Fitting a Helix to a VanZ Family Protein

How can one helix satisfy a surface that is mostly greasy but interrupted by charges? Covering hydrocarbon is generally favorable, whereas covering a charge without supplying a partner is costly. This site, on a VanZ family protein from unclassified Candidatus Margulisiibacteriota, combines both kinds of chemistry across several helices and a loop. All structures and binding effects described here are computed, and none is an experimental observation.

Target sequence: MIISKKVAIYYLPPILYMGIIFYLSSRPGSSLHLPEFSNIDKLLHFAEYLGLSFLCYRALFADKRWQFKKISGAVIAFVALFAFFDELHQYFVPGRDASAADFSVDVLGVLVMSWFYKE

Starting binder, 93 residues: SKHLAFQILEKLQEYIDKTQKIIRKISRELARARRRRRRRRRRNPPPPPSPSEEPEDEEIMRLEQILYMLLRILLILFMFKFMIEEYIEKILQ

In silico complex, binder last:
Amino acid sequence: MIISKKVAIYYLPPILYMGIIFYLSSRPGSSLHLPEFSNIDKLLHFAEYLGLSFLCYRALFADKRWQFKKISGAVIAFVALFAFFDELHQYFVPGRDASAADFSVDVLGVLVMSWFYKE
Amino acid sequence: SKHLAFQILEKLQEYIDKTQKIIRKISRELARARRRRRRRRRRNPPPPPSPSEEPEDEEIMRLEQILYMLLRILLILFMFKFMIEEYIEKILQ
Repeated sequence: MIISKKVAIYYLPPILYMGIIFYLSSRPGSSLHLPEFSNIDKLLHFAEYLGLSFLCYRALFADKRWQFKKISGAVIAFVALFAFFDELHQYFVPGRDASAADFSVDVLGVLVMSWFYKE
Repeated sequence: SKHLAFQILEKLQEYIDKTQKIIRKISRELARARRRRRRRRRRNPPPPPSPSEEPEDEEIMRLEQILYMLLRILLILFMFKFMIEEYIEKILQ
């Protein structure tokens, strides 16, 4: 009955957020080349994926009556897969570096949010 | 506490406003730099391909980098604001 409201309130925000992350990561000028900005780039990666993880947890906890273990498994898998795809895509963007360090920081974001939701 | 959450939200809105102001300033500077490059290239077109427009191209590249970094920061600030608003709504129930 209220599936359009549930979709708009809970599922649309993470989808839009993913689209924005992907768009910004596809811009050739979005990489910071200077050493003093390298840590800022990693922090932005972490914060972005922390936020995505929050939205995913918000959606699943509102929609599903699953145990935390199942919800956390789904969120971690989904966000890690998106992060992997986003890093793979960056390999083909001029001026962008795909790196395992970026992927690791992205995954760290989802793990930290998973820890907060476990408590 | 509710008081602390509202204080954080107010501070977040201040940073959002400041970030938006800086974004608008950078966007205008980028537009001006692109117009200068376009006018100069009309008068004195470089041979294709051209790696040698380095000073103007470098300025434009740096402005683009700063702009995209600021947009990412703005996205994160809006996300933190949303998280705090959700927390406030939860404790008011």

The binder presents its second helix to the target, and mutations lie in that helix unless noted. Binder Leu71, Leu75, Ile76, Met79, Phe82 and Met83 supply nonpolar contact. Binder Arg72 pairs with target Asp41 and Glu48, and binder Glu86 with target Arg58. Each design is built on, and compared with, the best so far: the working design.

Design 1. The binder mutations p.Arg62Ser/p.Tyr68His/p.Phe82Ala/p.Met83Leu are predicted to weaken binding. Ala82 gives up the phenyl ring's contacts with target Phe54, Leu55 and Arg58, a plausible cost. His68 gains a hydrogen bond to the target's Leu24 backbone, Leu83 keeps target Phe54, and Ser62 loses only a marginal contact. With simultaneous changes, blame remains uncertain.

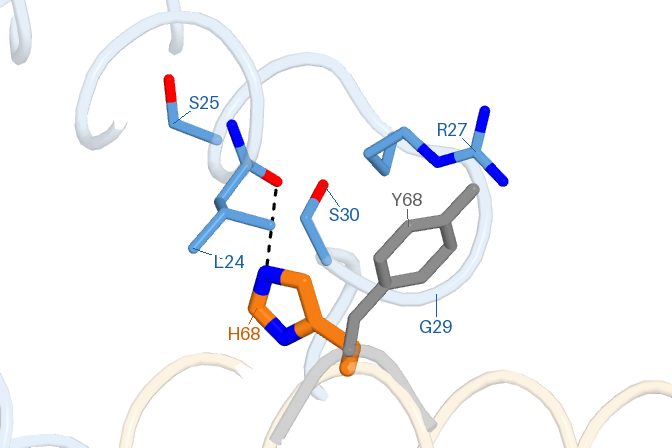
Mutation p.Tyr68His beside target Leu24, Gly29 and Ser30, with the old side chain gray, the new one orange and target residues blue. The close-ups each come from a single predicted structure, whose polar contacts are dashed; some don't hold up in repeat predictions, and the text doesn't count them.

Design 2. If p.Tyr68Trp/p.Ile76Leu/p.Met83Ile/p.Glu86Asp were made, modelled binding would be severely compromised. The contacts do not explain why. Trp68 reaches further, to target Tyr23 and Leu24, and hydrogen-bonds to Ser30. Leu76 and Ile83 keep their partners, and Asp86 retains the salt bridge to target Arg58.

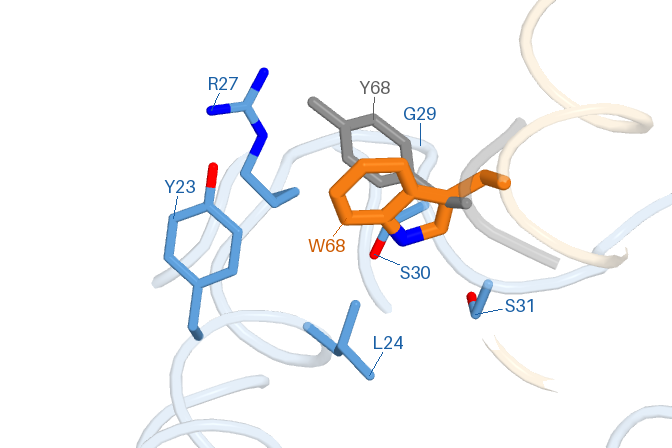
Mutation p.Tyr68Trp among target Tyr23, Leu24, Arg27 and Ser30.

Design 3. The p.Glu86Asp variant parallels the working design in predicted binding. The shorter acid packs less against target Arg58 but still pairs with its charge, so either length appears adequate. This mutation alone cannot account for design 2.

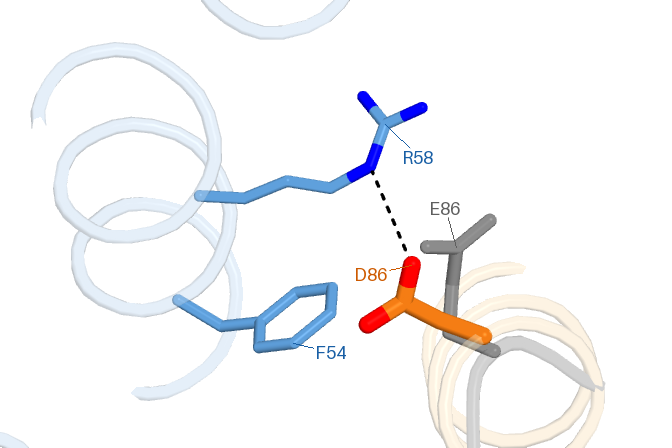
Mutation p.Glu86Asp beside target Phe54 and Arg58.

Design 4. The binder mutations p.Pro48His/p.Gln65Lys/p.Ile76Val/p.Glu86Asp are predicted to strengthen binding. Gln65 only grazes the target loop, whereas Lys65 lies against Leu32 and Leu34, hydrogen-bonds to the Ser30 backbone and pairs with Asp41. A long, positively tipped chain plausibly suits this greasy and acidic patch, though its effect is not isolated. Val76 gives up target Leu44, which binder Ile73 picks up, and binder Arg62 now pairs with target Glu36. His48, in a binder loop, makes no lasting contact. All four mutations enter the working design.

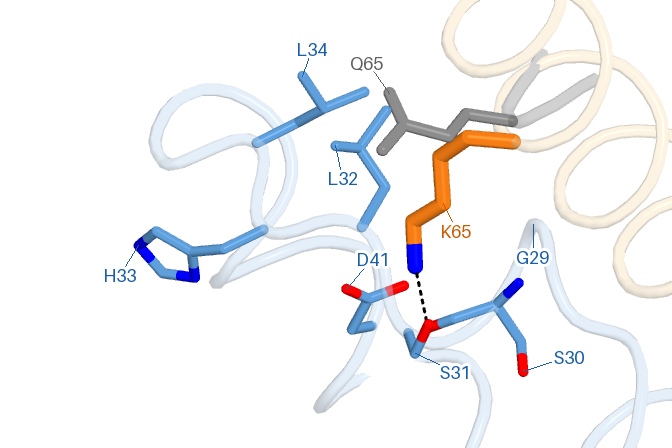
Mutation p.Gln65Lys near target Ser30, Leu32, Leu34 and Asp41.

Design 5. With p.Glu64Asp/p.Leu71Gln/p.Leu75His/p.Phe82Leu, binding would probably be compromised. Gln71 and His75 put polar groups where leucines meet target Leu24, Tyr17 and Ile20, and Leu82 loses the ring's contacts with target Phe54, Leu55 and Arg58. Either change could outweigh the new contact between Asp64 and target Pro28.

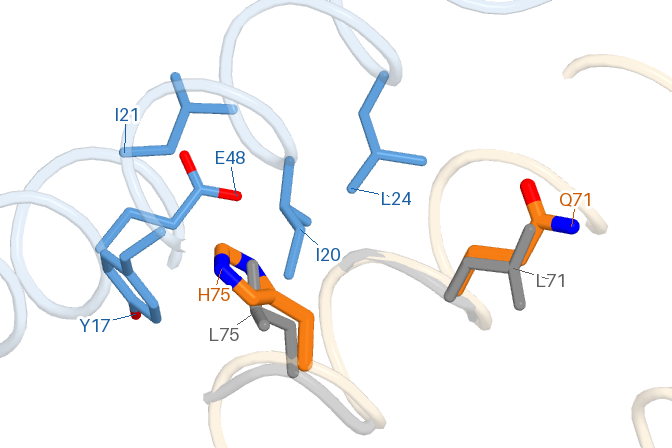
Mutations p.Leu75His/p.Leu71Gln facing target Tyr17, Ile20, Leu24 and Glu48.

Design 6. The p.Met79Ala variant roughly matches the working design in computed binding. Methionine spans target Tyr17, Gly51 and Leu55, while alanine reaches only Tyr17. A side chain can evidently sit well within an interface and contribute little.

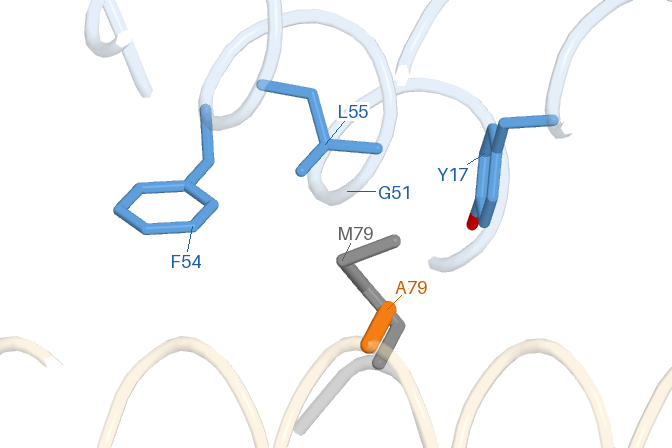
Mutation p.Met79Ala near target Tyr17, Gly51 and Leu55.

Design 7. The binder mutation p.Leu75Ala is predicted to leave binding about as it is. Alanine hardly reaches target Tyr17 and Ile20, on which leucine rests, so bulk here also seems dispensable.

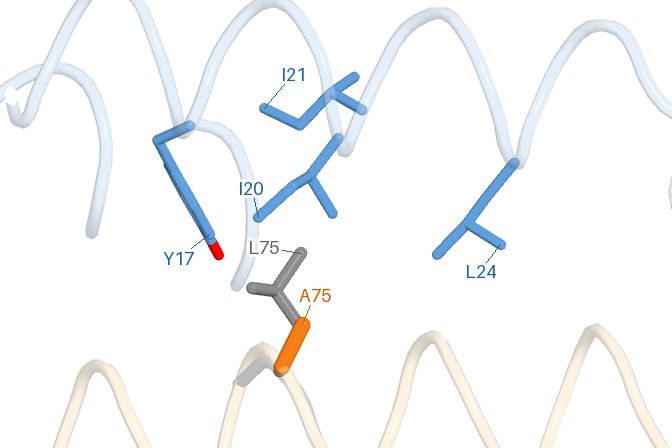
Mutation p.Leu75Ala opposite target Tyr17 and Ile20.

Design 8. If p.Arg62Tyr/p.Glu64Leu/p.Ile66Met/p.Arg72Asn were made, predicted binding would suffer greatly. The variant cannot be placed reliably, so its contacts are unknown. Short, neutral asparagine cannot replace the salt bridges from Arg72 to target Asp41 and Glu48, and tyrosine cannot replace the one from Arg62 to target Glu36. Stranding these acids is a reasonable but unproven explanation.

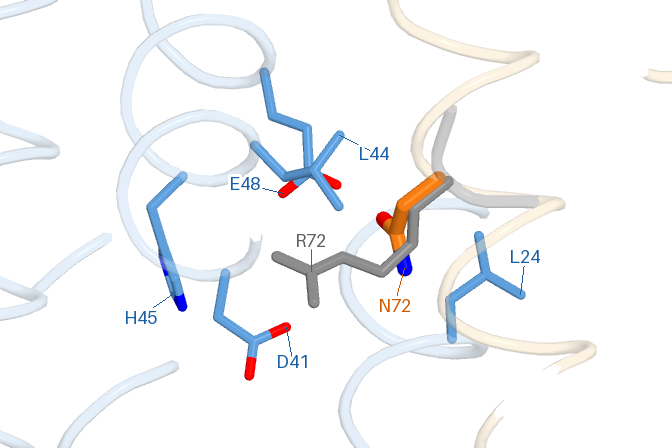
Mutation p.Arg72Asn, laid onto the earlier design's pose, near target Asp41, Leu44 and Glu48.

Design 9. The p.Leu75Ile variant performs much like the working design in modelled binding. The branched isomer still meets target Tyr17 and Ile20, consistent with a position indifferent to exact nonpolar shape.

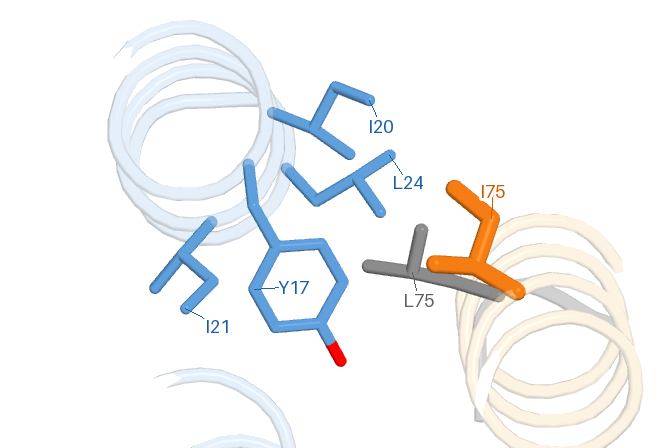
Mutation p.Leu75Ile against target Tyr17 and Ile20.

Design 10. The binder mutations p.Lys65Arg/p.Ile66Thr/p.Phe78Ala/p.Met79Gly are expected to leave binding essentially unchanged. Arg65 touches target Gly29 and Leu34 but lacks lysine's hydrogen bond and salt bridge, so those particular bonds seem inessential. Thr66 releases target Phe37, Gly79 barely reaches target Tyr17, and position 78 has no stable contact either way. A new hydrogen bond from the binder's Leu75 backbone to target Tyr17 may compensate.

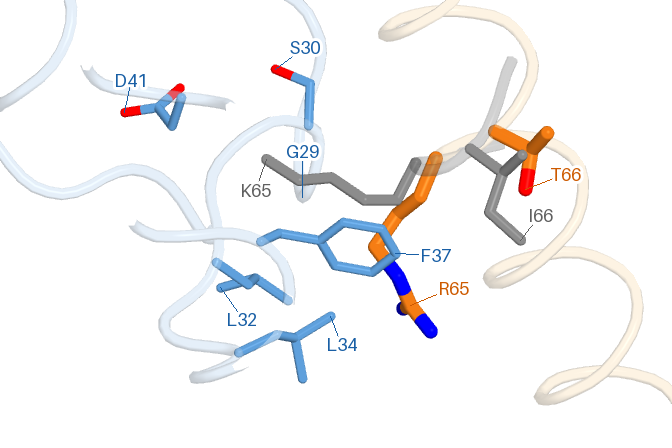
Mutations p.Lys65Arg/p.Ile66Thr near target Gly29, Leu34, Phe37 and Asp41.

Design 11. With p.Lys65Glu/p.Met69Trp/p.Ile73Val/p.Phe82Tyr, binding would probably be impaired. Glu65 finds target Arg96 but abandons Leu32, Leu34 and Asp41, and a negative charge may suit this acidic neighborhood poorly. Val73 also draws back from target Leu44. Gains elsewhere do not rescue the design: Trp69 covers target Phe37, Asp41 and Leu44, and Tyr82 adds a hydrogen bond to target Arg58.

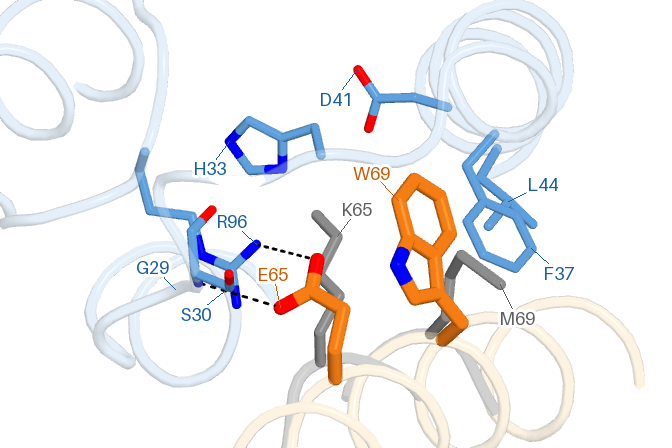
Mutations p.Lys65Glu/p.Met69Trp near target Phe37, Asp41, Leu44 and Arg96.

Design 12. The p.Ile60Val/p.Met61Ala/p.Lys65Gln/p.Met79Leu variant underperforms the working design in predicted binding. Gln65 touches only target Ser30, and Ala61 loses target Leu32, so the binder's hold on the loop thins. That loss, with the missing positive charge, is a likelier cause than Leu79, which keeps methionine's partners, or Val60, which has none.

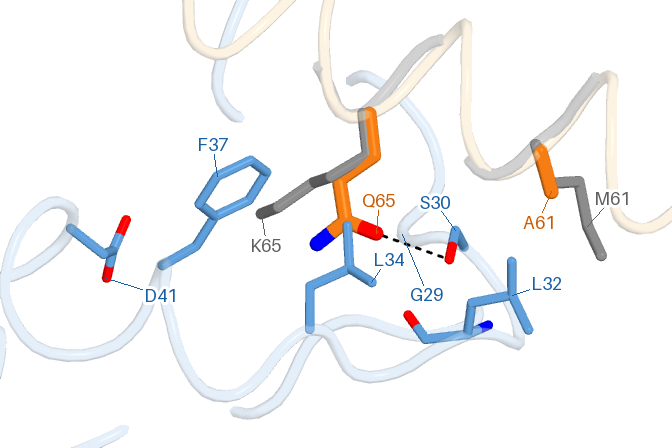
Mutations p.Lys65Gln/p.Met61Ala beside target Ser30, Leu32, Leu34 and Asp41.

Design 13. The binder mutations p.Glu64Gln/p.Ile66Trp/p.Val76Tyr/p.Phe82Ile are predicted to weaken binding sharply. No dependable placement emerges, so we can reason only from the old contacts. Tyrosine may be too large for valine's place against target Ala47 and Glu48, tryptophan may crowd target Phe37, and Ile82 removes the ring beside target Phe54.

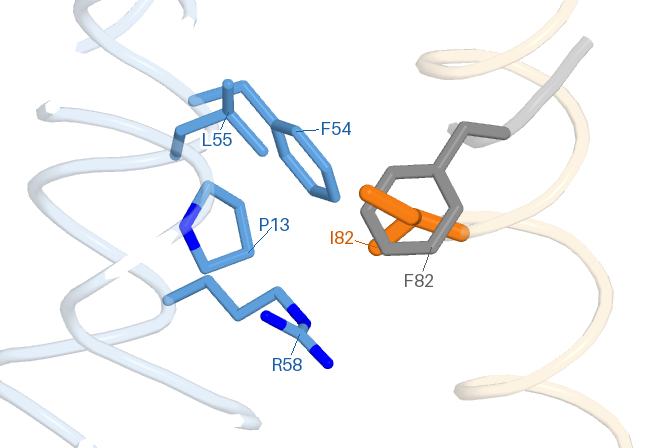
Mutation p.Phe82Ile with target Phe54, Leu55 and Arg58.

Design 14. If p.Lys65Thr/p.Met79Phe/p.Phe82Trp/p.Met83Val were made, modelled binding would be badly compromised. Thr65 hydrogen-bonds to the target's Gly29 backbone but lacks lysine's charge and reach. Phe79, Trp82 and Val83 all meet target Phe54, while binder Asp86 loses it. Crowding by the larger rings is possible, but the contacts do not explain so large a decline.

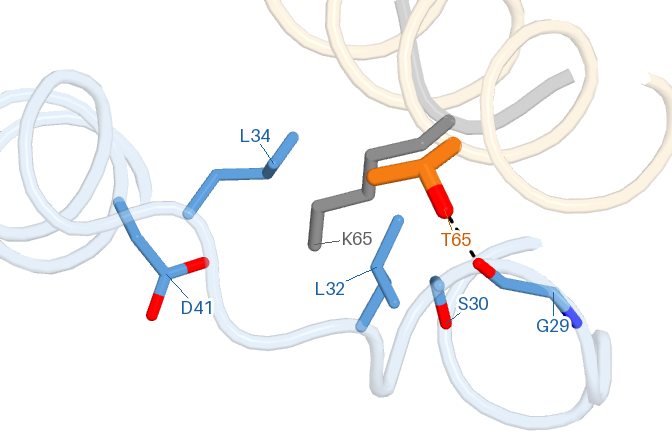
Mutation p.Lys65Thr near target Gly29, Ser30, Leu32, Leu34 and Asp41.

Design 15. The p.Arg62Ser variant is on a par with the working design in computed binding. Serine forfeits the salt bridge to target Glu36 at no clear cost, perhaps because an ion pair at the edge of an interface competes with solvent.

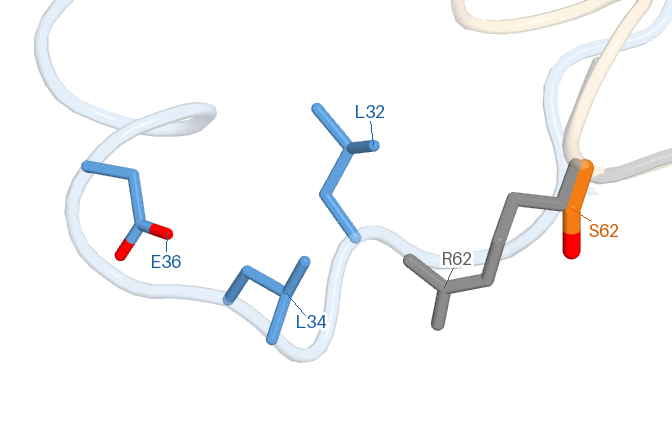
Mutation p.Arg62Ser near target Leu34 and Glu36.

Design 16. The binder mutation p.Tyr87Glu is predicted to strengthen binding. Neither side chain has a lasting target contact, so the effect is presumably indirect. Further along the helix, binder Glu64 gains target Pro28 and binder Tyr68 trades target Arg27 for Leu24, while binder Lys65 leaves target Ser30. These shifts do not clearly explain the gain. Glu87 joins the working design.

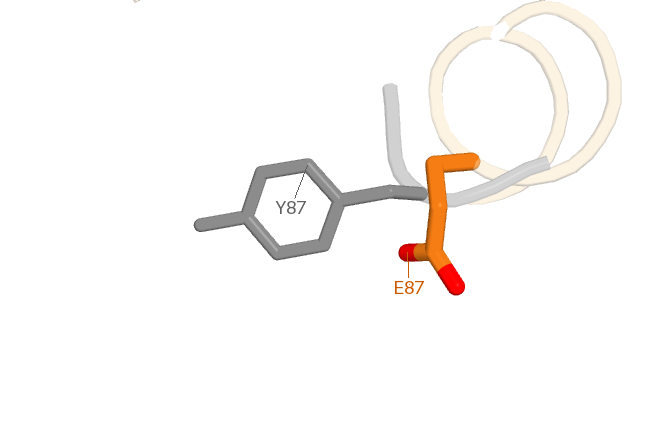
Mutation p.Tyr87Glu, with no target residue close enough to be drawn.

Design 17. With p.Ala5Leu/p.Pro55Ala/p.Met61Ala/p.Met79Ala, binding would probably be reduced. Position 5, in the first helix, and position 55 make no stable target contact. Ala79 again keeps only target Tyr17, a change tolerated in design 6. Ala61 still touches target Leu32, but binder Lys65 loses that residue and binder Glu64 loses target Pro28. A looser hold on the loop may be responsible.

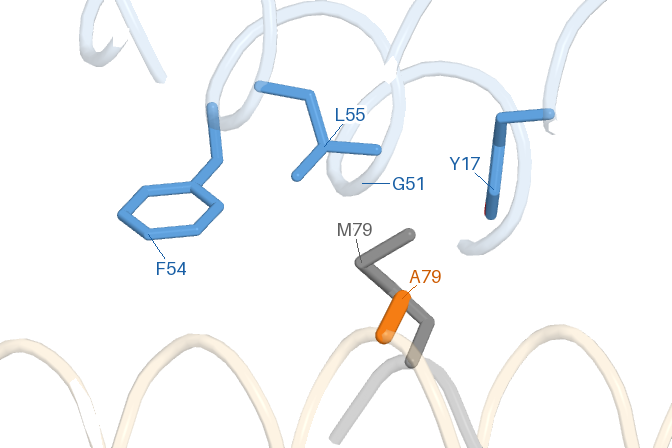
Mutation p.Met79Ala opposite target Tyr17, Gly51 and Leu55.

Design 18. The p.Arg62Asn variant falls short of the working design in predicted binding. Arg62 here both pairs with target Glu36 and rests on Leu34. Asparagine does neither, and binder Lys65 also loses Leu34 and its hydrogen bond to the target's Leu32 backbone. Since serine is tolerated in design 15, the salt bridge alone is an unlikely explanation. The changed background or asparagine's low helix propensity may matter.

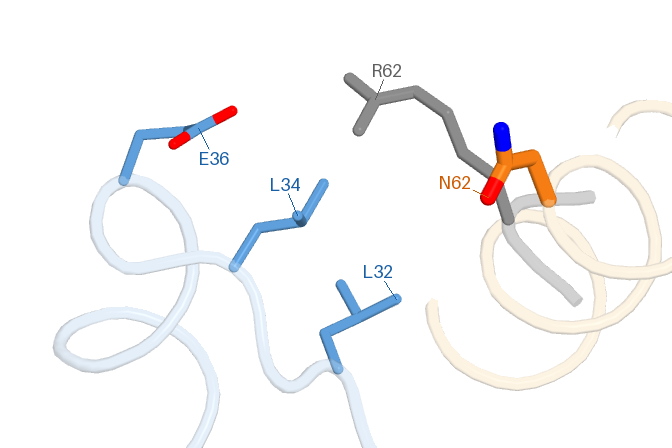
Mutation p.Arg62Asn near target Leu32, Leu34 and Glu36.

The best overall is design 16, which carries p.Pro48His/p.Gln65Lys/p.Ile76Val/p.Glu86Asp/p.Tyr87Glu. It has a confidently modelled interface and is predicted to bind better than the starting binder.

Final binder: SKHLAFQILEKLQEYIDKTQKIIRKISRELARARRRRRRRRRRNPPPHPSPSEEPEDEEIMRLEKILYMLLRILLVLFMFKFMIEDEIEKILQ

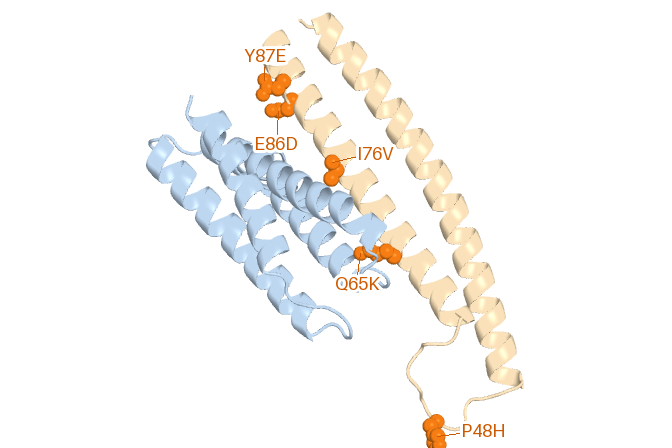
The final complex, with the target pale blue, the binder pale orange and side chains that differ from the start as orange spheres.

What does this target want? The predictions favor a nonpolar helical face punctuated by complementary charges: Arg72 against target Asp41 and Glu48, and either acid at binder position 86 against target Arg58. At the loop they favor a long, positive side chain at position 65, whose final contacts are target Leu32, Leu34 and Phe37, with Met61 and Arg62 alongside. They also favor a modest aliphatic residue at 76 against target Ala47, and Phe82 against target Phe54, Leu55 and Arg58. Every design replacing Phe82 fares worse, although, as at 61, 65, 72 and 76, the evidence comes only from combined mutations.

Binder positions 75 and 79 each tolerate alanine, and Glu87 is favored over tyrosine without touching the target. The predictions argue against Asn62 and, more tentatively, against neutral or acidic residues at 65, removing the charge at 72, polar groups at 71 and 75, and larger rings added simply to gain contact.